# Side-chain replacements in a nanobody designed against Blumeria CSEP0104

Target, the putative effector protein CSEP0104 from Blumeria: MFKMRSAHIASLSFIFGFLILESVAEYKCPSQVRIPDSDVETRANEIYSRGVYLDSNRTPGENQIEEIEFYGDSGSGDLAFTGDFSPPFSTSNTYKITVEYSPKKIILTEKNTFVGGNIEAVCKKY

Starting binder, a nanobody (VHH): DVQLQASGGGSVQAGGSLRLSCVASQNNIEFINMGWYRQVPGSQRERVALIKLDGILYAGSVEGRFTISRDNAKNSIYLQMNNLKPEDSAVYYCRAYSFSDYWGQGTQVTVSS

Co-folded model of the target and the binder:
């Protein structure tokens, strides 16, 4: 039986730290900010799960319940859920995550007040 | 915030064509999701066409007849509507969703038999 203790956990973390740095996607926003995919996915899954639950009892025309903004409706094929995202660092930009219901698709949006106004753009996943 | 101005609606005989335009107040519209929706009084808005970062989607009822396009230099999207039918009559709305869900005022399309 092979056992890994404290010192081997550090070595395994270095090896899996290399795996943590593997091709795990990150988002790159127009401000050149990079956001780990895991942070976006974690929040997106919370938004999706809560949105699906709330939508089951949502009244037509009710576009916000709790922190979830609803885009479209379940019958129209354009249902999506939007919530705030807080990146793991200090920034003057603001972020939201939209999760399209079906097929499930995560969209990270940055609102950047730098150059000439409030510029909104989808961040690209790499 | 993104403001949207739709135009190009009007009346046409069945089989005719119209081209709708939607101008956005923000540049770089290639980085936001945009589309066209339509609504008949008493019904929910229905999706007609989307132009997104990763592709274009059409409602089955308009596929092959309508074409969505984008002109980034003019901050505009278009809906070319060919072979129009009376059931295409509706108010057509431009939509953008990025940081929020944005809607234009709408433009009336009326197709007579």
């Amino acid at each position: 039986m092979f056992k890994m203790r404290s010192a081997h956990i550090a070595s395994l973390s270095f090896i899996f730290g290399f795996l943590i740095l593997e091709s795990v996607a990150e988002y790159k926003c127009p401000s050149q900010v990079r956001i780990p995919d895991s942070d976006v996915e974690t929040r997106a899954n919370e938004i999706y799960s809560r949105g699906v639950y709330l939508d089951s009892n949502r009244t037509p025309g009710e576009n916000q319940i709790e922190e979830i903004e609803f885009y479209g409706d379940s019958g129209s094929g354009d249902l999506a859920f939007t919530g705030d995202f807080s990146p793991p660092f200090s920034t003057s930009n603001t972020y939201k995550i939209t999760v399209e219901y079906s097929p499930k698709k995560i969209i990270l949006t940055e609102k950047n007040t730098f150059v000439g106004g409030n510029i909104e753009a989808v961040c690209k996943k790499y | 915030d993104v403001q949207l101005q739709a135009s190009g609606g009007g009346s046409v005989q069945a089989g005719g064509s119209l081209r709708l335009s939607c101008v956005a107040s923000q540049n770089n519209i290639e980085f936001i999701n945009m589309g066209w929706y339509r609504q008949v009084p008493g019904s929910q808005r229905e999706r007609v066409a989307l132009i997104k970062l990763d592709g274009i989607l059409y409602a089955g009822s308009v596929e092959g007849r309508f074409t969505i396009s984008r002109d980034n230099a003019k901050n505009s999207i278009y809906l070319q509507m060919n072979n129009l039918k009376p059931e295409d009559s509706a108010v057509y709305y431009c939509r953008a969703y990025s940081f929020s869900d944005y809607w234009g005022q709408g433009t009336q399309v009326t197709v007579s038999s």

The site is mainly a β-sheet surface of the target, including Y71, T82, T94–K96, T98, E100, K105, I107, T109, K111 and the N118–V122 strand, with the G77–D78 loop alongside. In the starting complex, the binder's CDR3 lies across this sheet, CDR1 meets target E120–V122, and CDR2 forms salt bridges with target E100 and K105. Numbering is sequential along each chain and follows no antibody scheme.

All structures and binding effects described here are computed predictions, not measurements. Each variant is compared with the parent sequence, the best design up to that point. Replacements always refer to the binder.

## CDR3 and the neighbouring loops

The Y97→F variant is predicted to bind less well than the parent sequence. Binder Y97 hydrogen-bonds to target E100 and rests against I107. Phenylalanine keeps the ring but lacks the hydroxyl, and the complex can no longer be modelled with confidence, suggesting that this position needs a polar group.

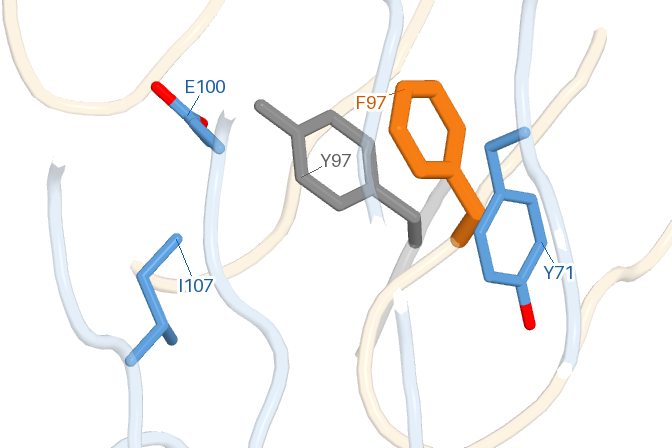
Y97→F near target Y71, E100 and I107, with the old side chain in gray, the new one in orange and target residues in blue. Each close-up shows one of several predicted models, with close polar atoms joined by dashes; only those that persist from model to model count as bonds in the text.

The combination L53→I, S100→M and Y102→F is predicted to be strongly detrimental to binding. In the parent, L53 contacts target V122, S100 grazes Y71, K96 and E120, and Y102 hydrogen-bonds to E120. The variant has no reliable placement. Removing the Y102 hydroxyl may contribute, but the effects cannot be separated.

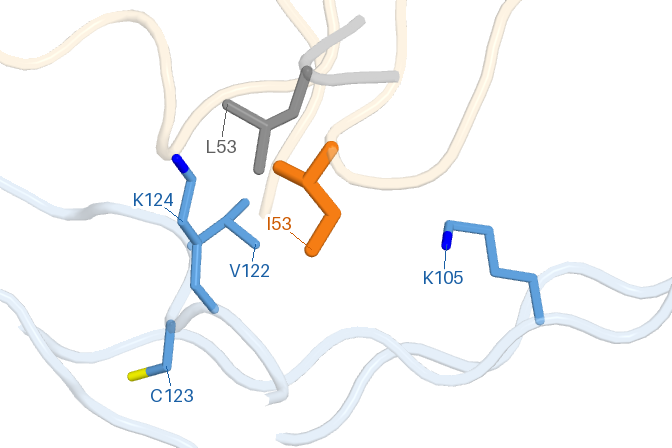
L53→I near target K105 and V122–K124.

Together, F31→H, F99→Y and S100→P are a large predicted setback. Binder F31 lies against target A121 and pairs its backbone with V122, while F99 nestles among T94, Y95, K96, T109, K111 and E120. Both positions become more polar and proline constrains the CDR3 backbone, any of which could explain why the binding mode becomes uncertain.

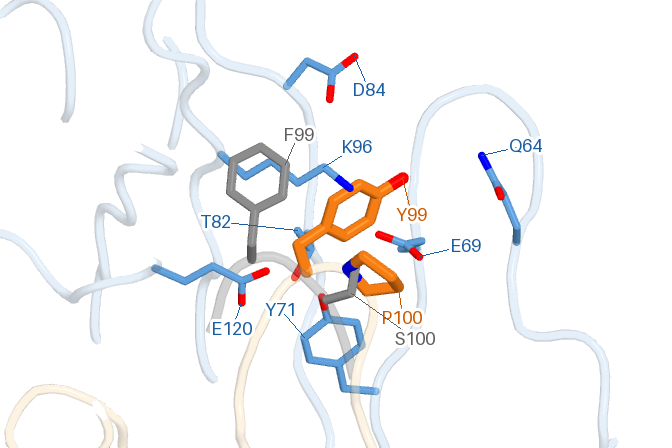
F99→Y and S100→P laid onto the parent's pose, near target Y71, K96 and E120.

The R95→L variant looks like a much weaker binder in the models, with no well-defined complex. Binder R95 only brushes target Y71 and D78, so direct contacts do not explain the result. Its charge may suit the acidic D78 nearby, or it may support CDR3.

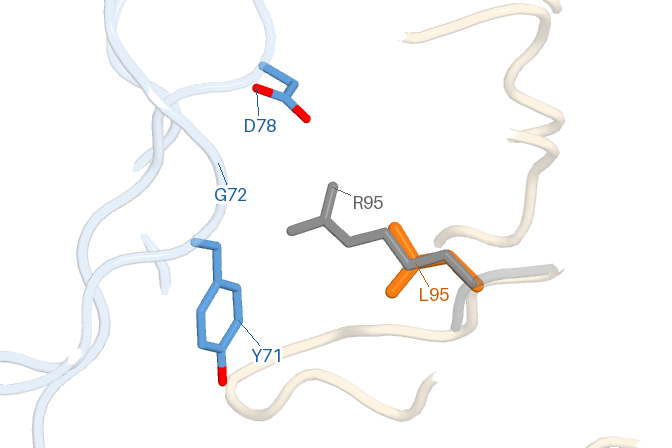
R95→L laid onto the parent's pose, near target Y71, G72 and D78.

The combination I29→V, Y97→R and S100→W is predicted to benefit binding, and it becomes the parent sequence. The binder shifts on the target. R97 exchanges the tyrosine's contacts with target E100 and I107 for contact with the Y71 ring and a hydrogen bond to T82, a setting suited to a long side chain with a flat, hydrogen-donating tip. V29 rests on target E120, whereas I29 has no consistent partner, and W100 makes only glancing contact with K96, K111 and E120.

CDR1 also rearranges. Binder Q26 leaves target E120 and D1 no longer sits close to its like charge, while N28 hydrogen-bonds to the N118 backbone and E30 pairs its backbone with E120. No single replacement can be credited from this comparison.

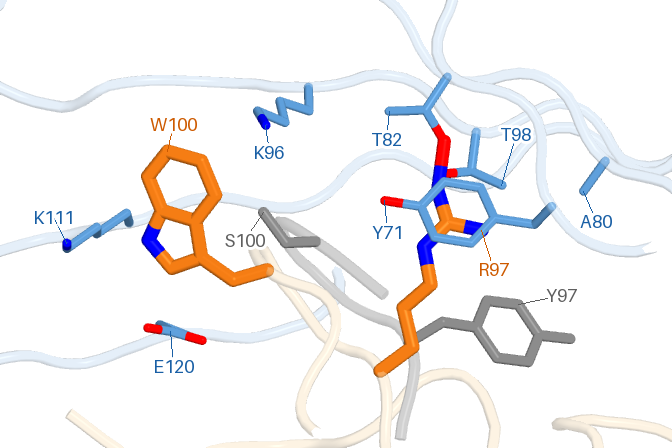
Y97→R and S100→W near target Y71, T82, K96, K111 and E120.

## Contacts across the sheet and along the N118–V122 strand

V29→I, E30→D and R97→F together are a major predicted setback, leaving the binder's position unresolved. The replacements enlarge the residue lying on target E120, shorten the side chain that reaches the V122 backbone, and remove the group that hydrogen-bonds to T82. Their individual costs are unknown.

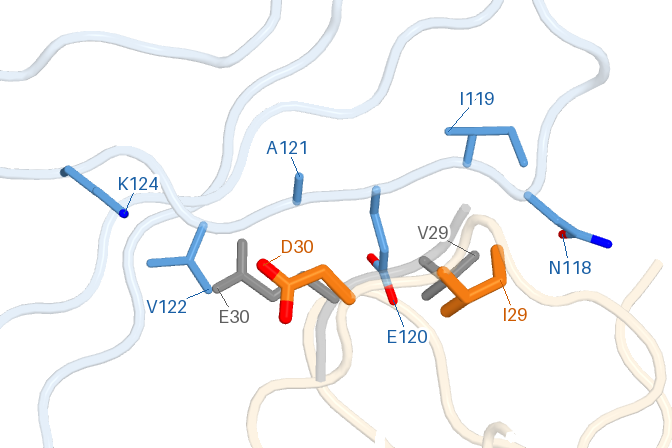
E30→D and V29→I beside target N118–V122 and K124.

The K52→P variant is predicted to bind far less well than the parent. Binder K52 forms a salt bridge with target E100, whereas proline makes no lasting contact. Binder Q44 also loses a hydrogen bond to the target P60 backbone, and D54 no longer lies near the like charge of E100. The lost salt bridge probably matters, although proline may also distort CDR2.

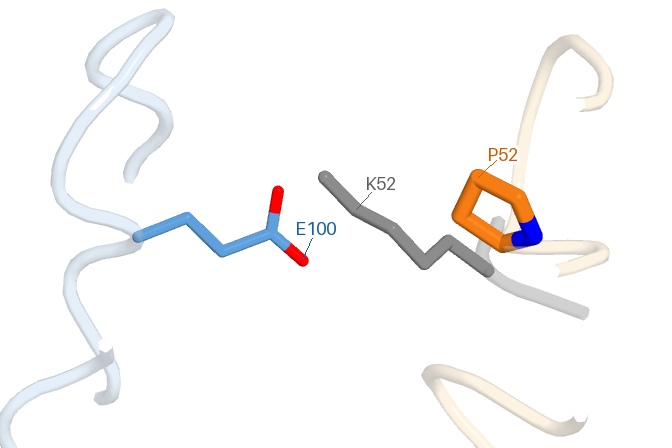
K52→P near target E100.

N28→L, L53→H and Y102→D are jointly predicted to be very harmful to binding, and no dependable complex emerges. Leucine cannot make the side-chain hydrogen bond from binder N28 to the target N118 backbone, histidine brings polarity to the contact with I107, and aspartate puts a negative charge beside E120. Each is a plausible cause.

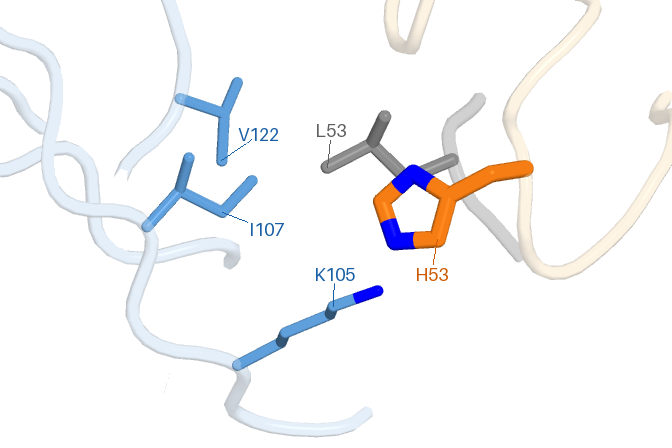
L53→H laid onto the parent's pose, near target K105, I107 and V122.

F99→I is a predicted setback. Isoleucine touches the same target residues, T94, Y95, K96, T109, K111 and E120, but the backbone hydrogen bond from this position to E120 disappears. A new hydrogen bond between binder R97 and target Y71 does not compensate. The broad phenyl ring probably fits the nonpolar portions of these side chains better than a smaller, branched group.

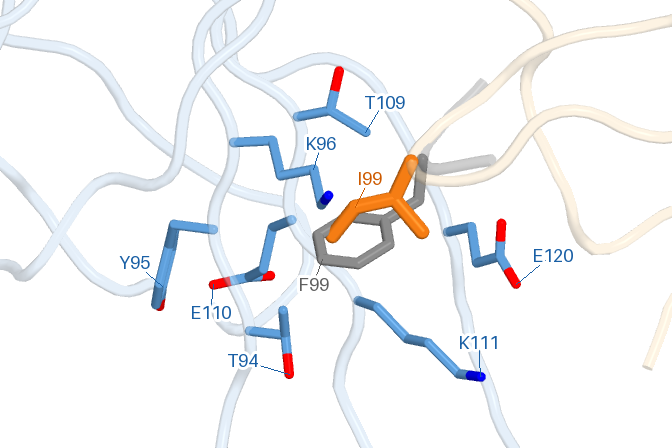
F99→I among target T94–K96, T109, K111 and E120.

The R97→F variant looks like a far poorer binder in the models and cannot be placed reliably. Phenylalanine could in principle lie against target Y71, but it has no charge and cannot hydrogen-bond to T82. As with Y97→F, a wholly nonpolar ring seems ill suited here.

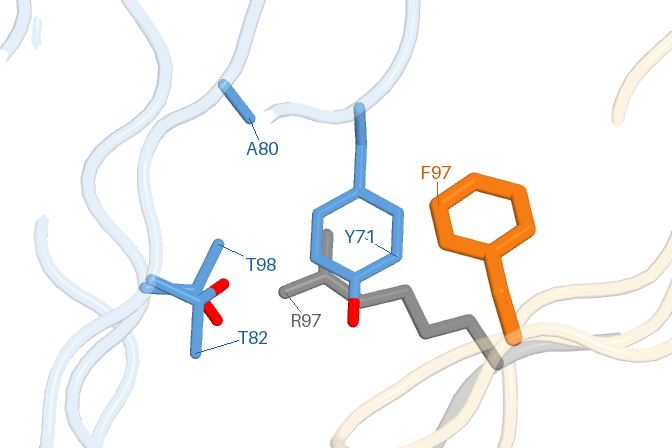
R97→F near target Y71, A80, T82 and T98.

The combination N28→R, D101→E and Y102→L is expected to impair binding severely, and its binding mode is uncertain. It alters the amide that bonds to the target N118 backbone, lengthens the residue against Y71, and removes the ring and hydroxyl that engage E120. The loss cannot be assigned among them.

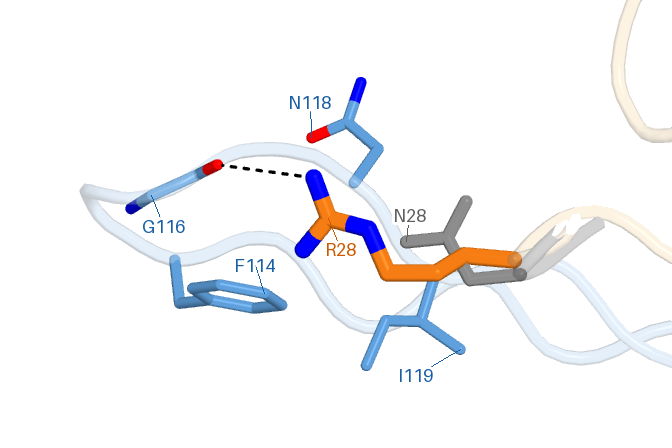
N28→R near target F114, G116, N118 and I119.

R95→N, F99→Y and D101→Y amount to a large predicted setback, again without a trustworthy complex. Binder R95 and D101 both contact target Y71 in the parent, so both size and charge change around that ring. The hydroxyl added at position 99 may also crowd its site near target K96 and T109.

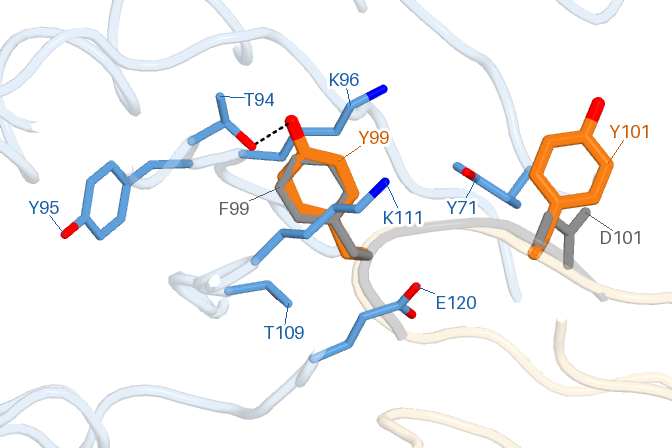
F99→Y and D101→Y near target Y71, T94–K96, T109, K111 and E120.

The E30→L variant is predicted to be a much weaker binder, with no settled position on the target. Binder E30 pairs its backbone with target E120, lies along A121 and V122, and hydrogen-bonds to the V122 backbone. Leucine could keep the backbone pairing, so the result points to the carboxylate, which can accept a hydrogen bond and complement nearby target K124.

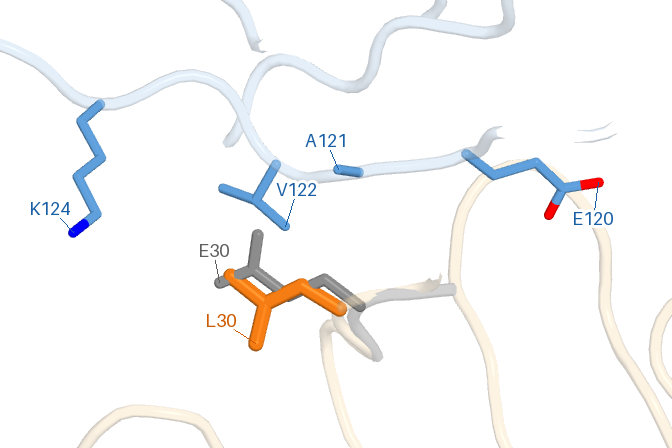
E30→L beside target E120–V122 and K124.

E30→M, L50→Y and F99→E are together predicted to be highly unfavorable, and the complex is poorly defined. Methionine removes the same carboxylate, tyrosine adds bulk where binder L50 skims target D78, and glutamate replaces a well-seated ring with a charge that could repel target E120.

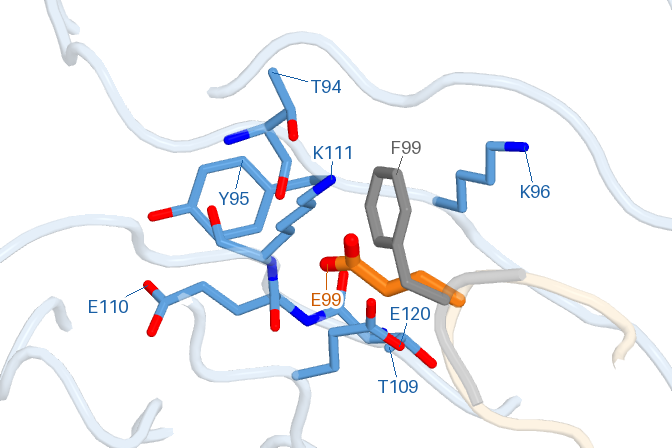
F99→E laid onto the parent's pose, among target T94–K96, T109, K111 and E120.

I32→V, D54→E and R97→Q are collectively a predicted setback. Binder V32 contacts target V122 instead of T98 and I107, and E54 preserves the salt bridge with K105. Q97 hydrogen-bonds to target T98 but gives up Y71 and T82, and binder D1 returns near the like charge of E120. Poorer coverage of the sheet is a plausible explanation, although no replacement is isolated.

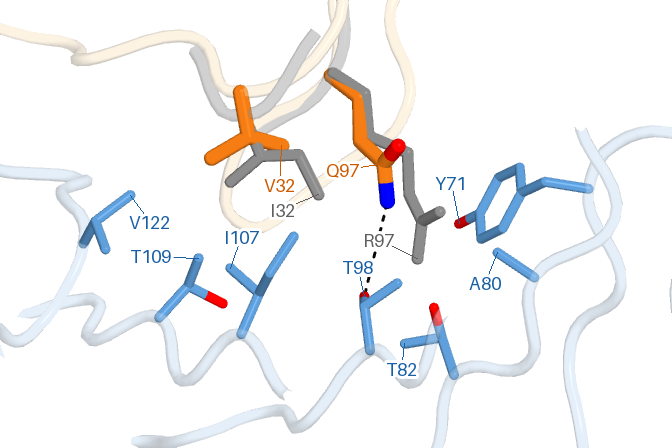
R97→Q and I32→V near target Y71, T82, T98, I107 and V122.

## CDR3 beside target E120 and CDR2 beside target I107

The S98→F variant looks like a far weaker binder in the models and has no convincing placement. Binder S98 hydrogen-bonds to target E120. Phenylalanine removes the hydroxyl and probably needs more room than is available beside target T109 and A121.

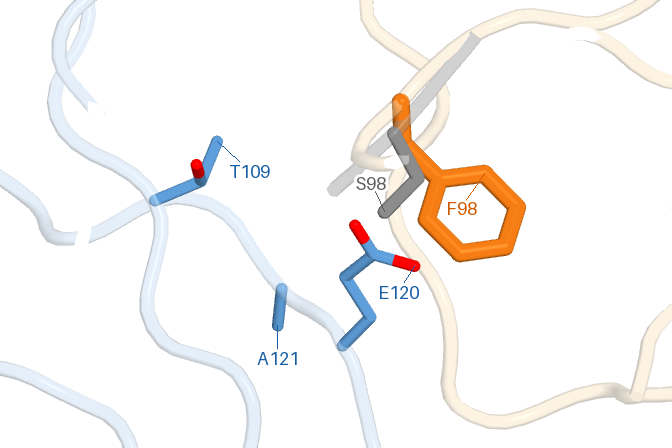
S98→F near target T109, E120 and A121.

The combination S98→D, W100→F and D101→E is predicted to damage binding greatly, leaving the complex uncertain. Aspartate replaces a hydrogen-bond donor to target E120 with a like charge, which may be repulsive. The changes to the peripheral W100 and to D101, against target Y71, could also contribute.

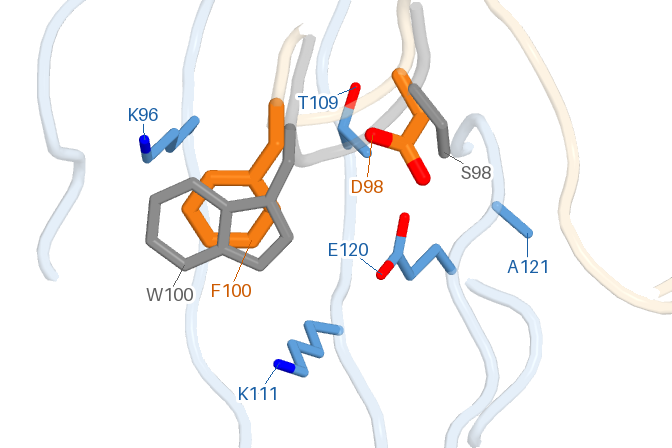
W100→F and S98→D laid onto the parent's pose, near target K96, T109, K111 and E120.

L53→F is a predicted setback. Leucine contacts target I107, while phenylalanine also reaches K105 and V122 and makes a backbone hydrogen bond to E100. Binder K52 and L57 gain contacts with target G77, but K52 loses its salt bridge with E100. The larger ring appears to rearrange CDR2, so that added contact comes at the expense of a charge pair.

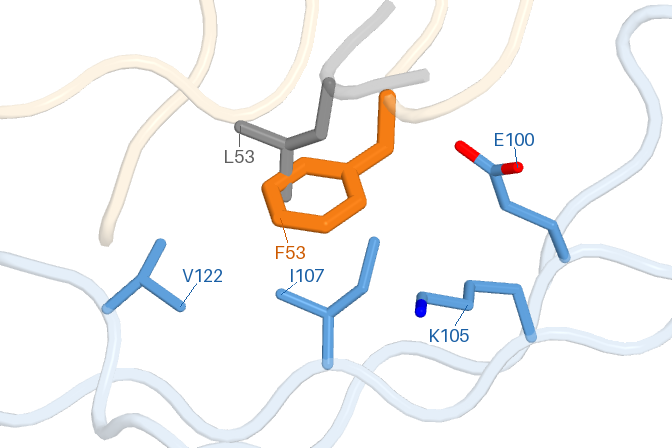
L53→F near target E100, K105, I107 and V122.

The W100→S variant is predicted to bind far better than the parent and is carried forward. Tryptophan only grazes target K96, K111 and E120, whereas serine hydrogen-bonds to E120 through both its backbone and its side chain. A small donor seems to suit this carboxylate better than a bulky ring. The gain comes despite the loss of hydrogen bonds from binder S98 to target E120 and from Q44 to P60.

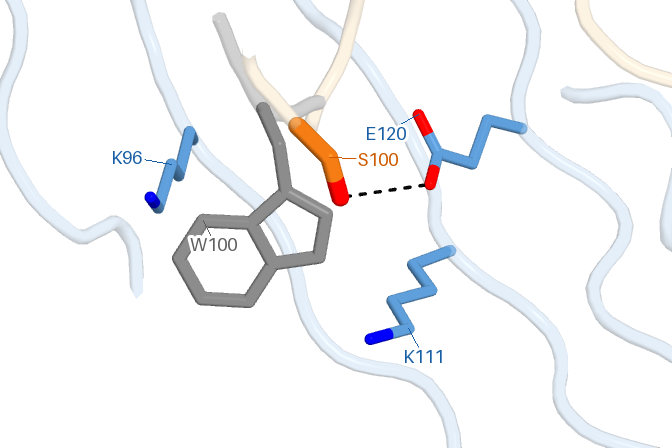
W100→S near target K96, K111 and E120.

## The final complex and the preferences of the site

The best design overall has this sequence: DVQLQASGGGSVQAGGSLRLSCVASQNNVEFINMGWYRQVPGSQRERVALIKLDGILYAGSVEGRFTISRDNAKNSIYLQMNNLKPEDSAVYYCRARSFSDYWGQGTQVTVSS

It is predicted to bind far better than the starting nanobody, with a confidently modelled interface. Because position 100 has returned to serine, it differs only by I29→V and Y97→R. That pair accounts for the net gain, which cannot be divided between them, and the tryptophan introduced alongside appears to have been a liability.

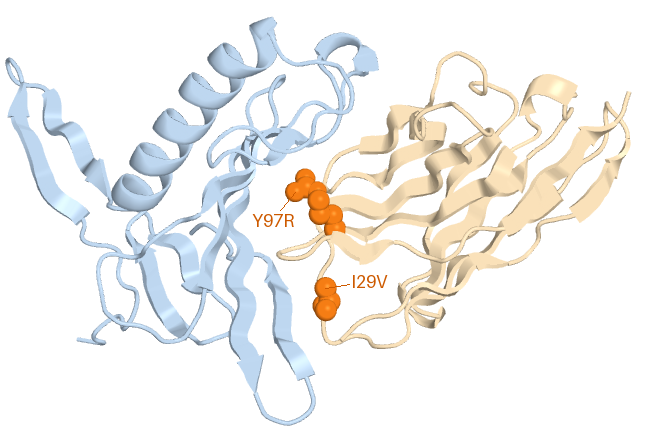
The final complex, with the target in pale blue, the binder in pale orange and the side chains that differ from the start as orange spheres.

The predictions favor a binder organized around target E120, with backbone hydrogen bonds from N28, E30 and F99, valine at 29 resting against it, and hydroxyls from S100 and Y102. Glutamate at binder 30 reaches the target V122 backbone and, in the final complex, forms a salt bridge with K124. On the sheet, the models prefer phenylalanine at binder 99 and arginine at 97, which lies against target Y71 and hydrogen-bonds to T82 and T98. Binder R95 also adjoins Y71, and I32 and L53 cover target I107. Around these contacts, binder K52, D54 and R47 complement the charges of target E100, K105 and D78, respectively.

The clearest changes to avoid, according to the predictions, are nonpolar replacements at binder 30, 95 and 97, proline at 52, isoleucine at 99, and bulky rings at 53, 98 and 100. Adding negative charge beside target E120 also looks unfavorable, although that evidence comes only from combined replacements.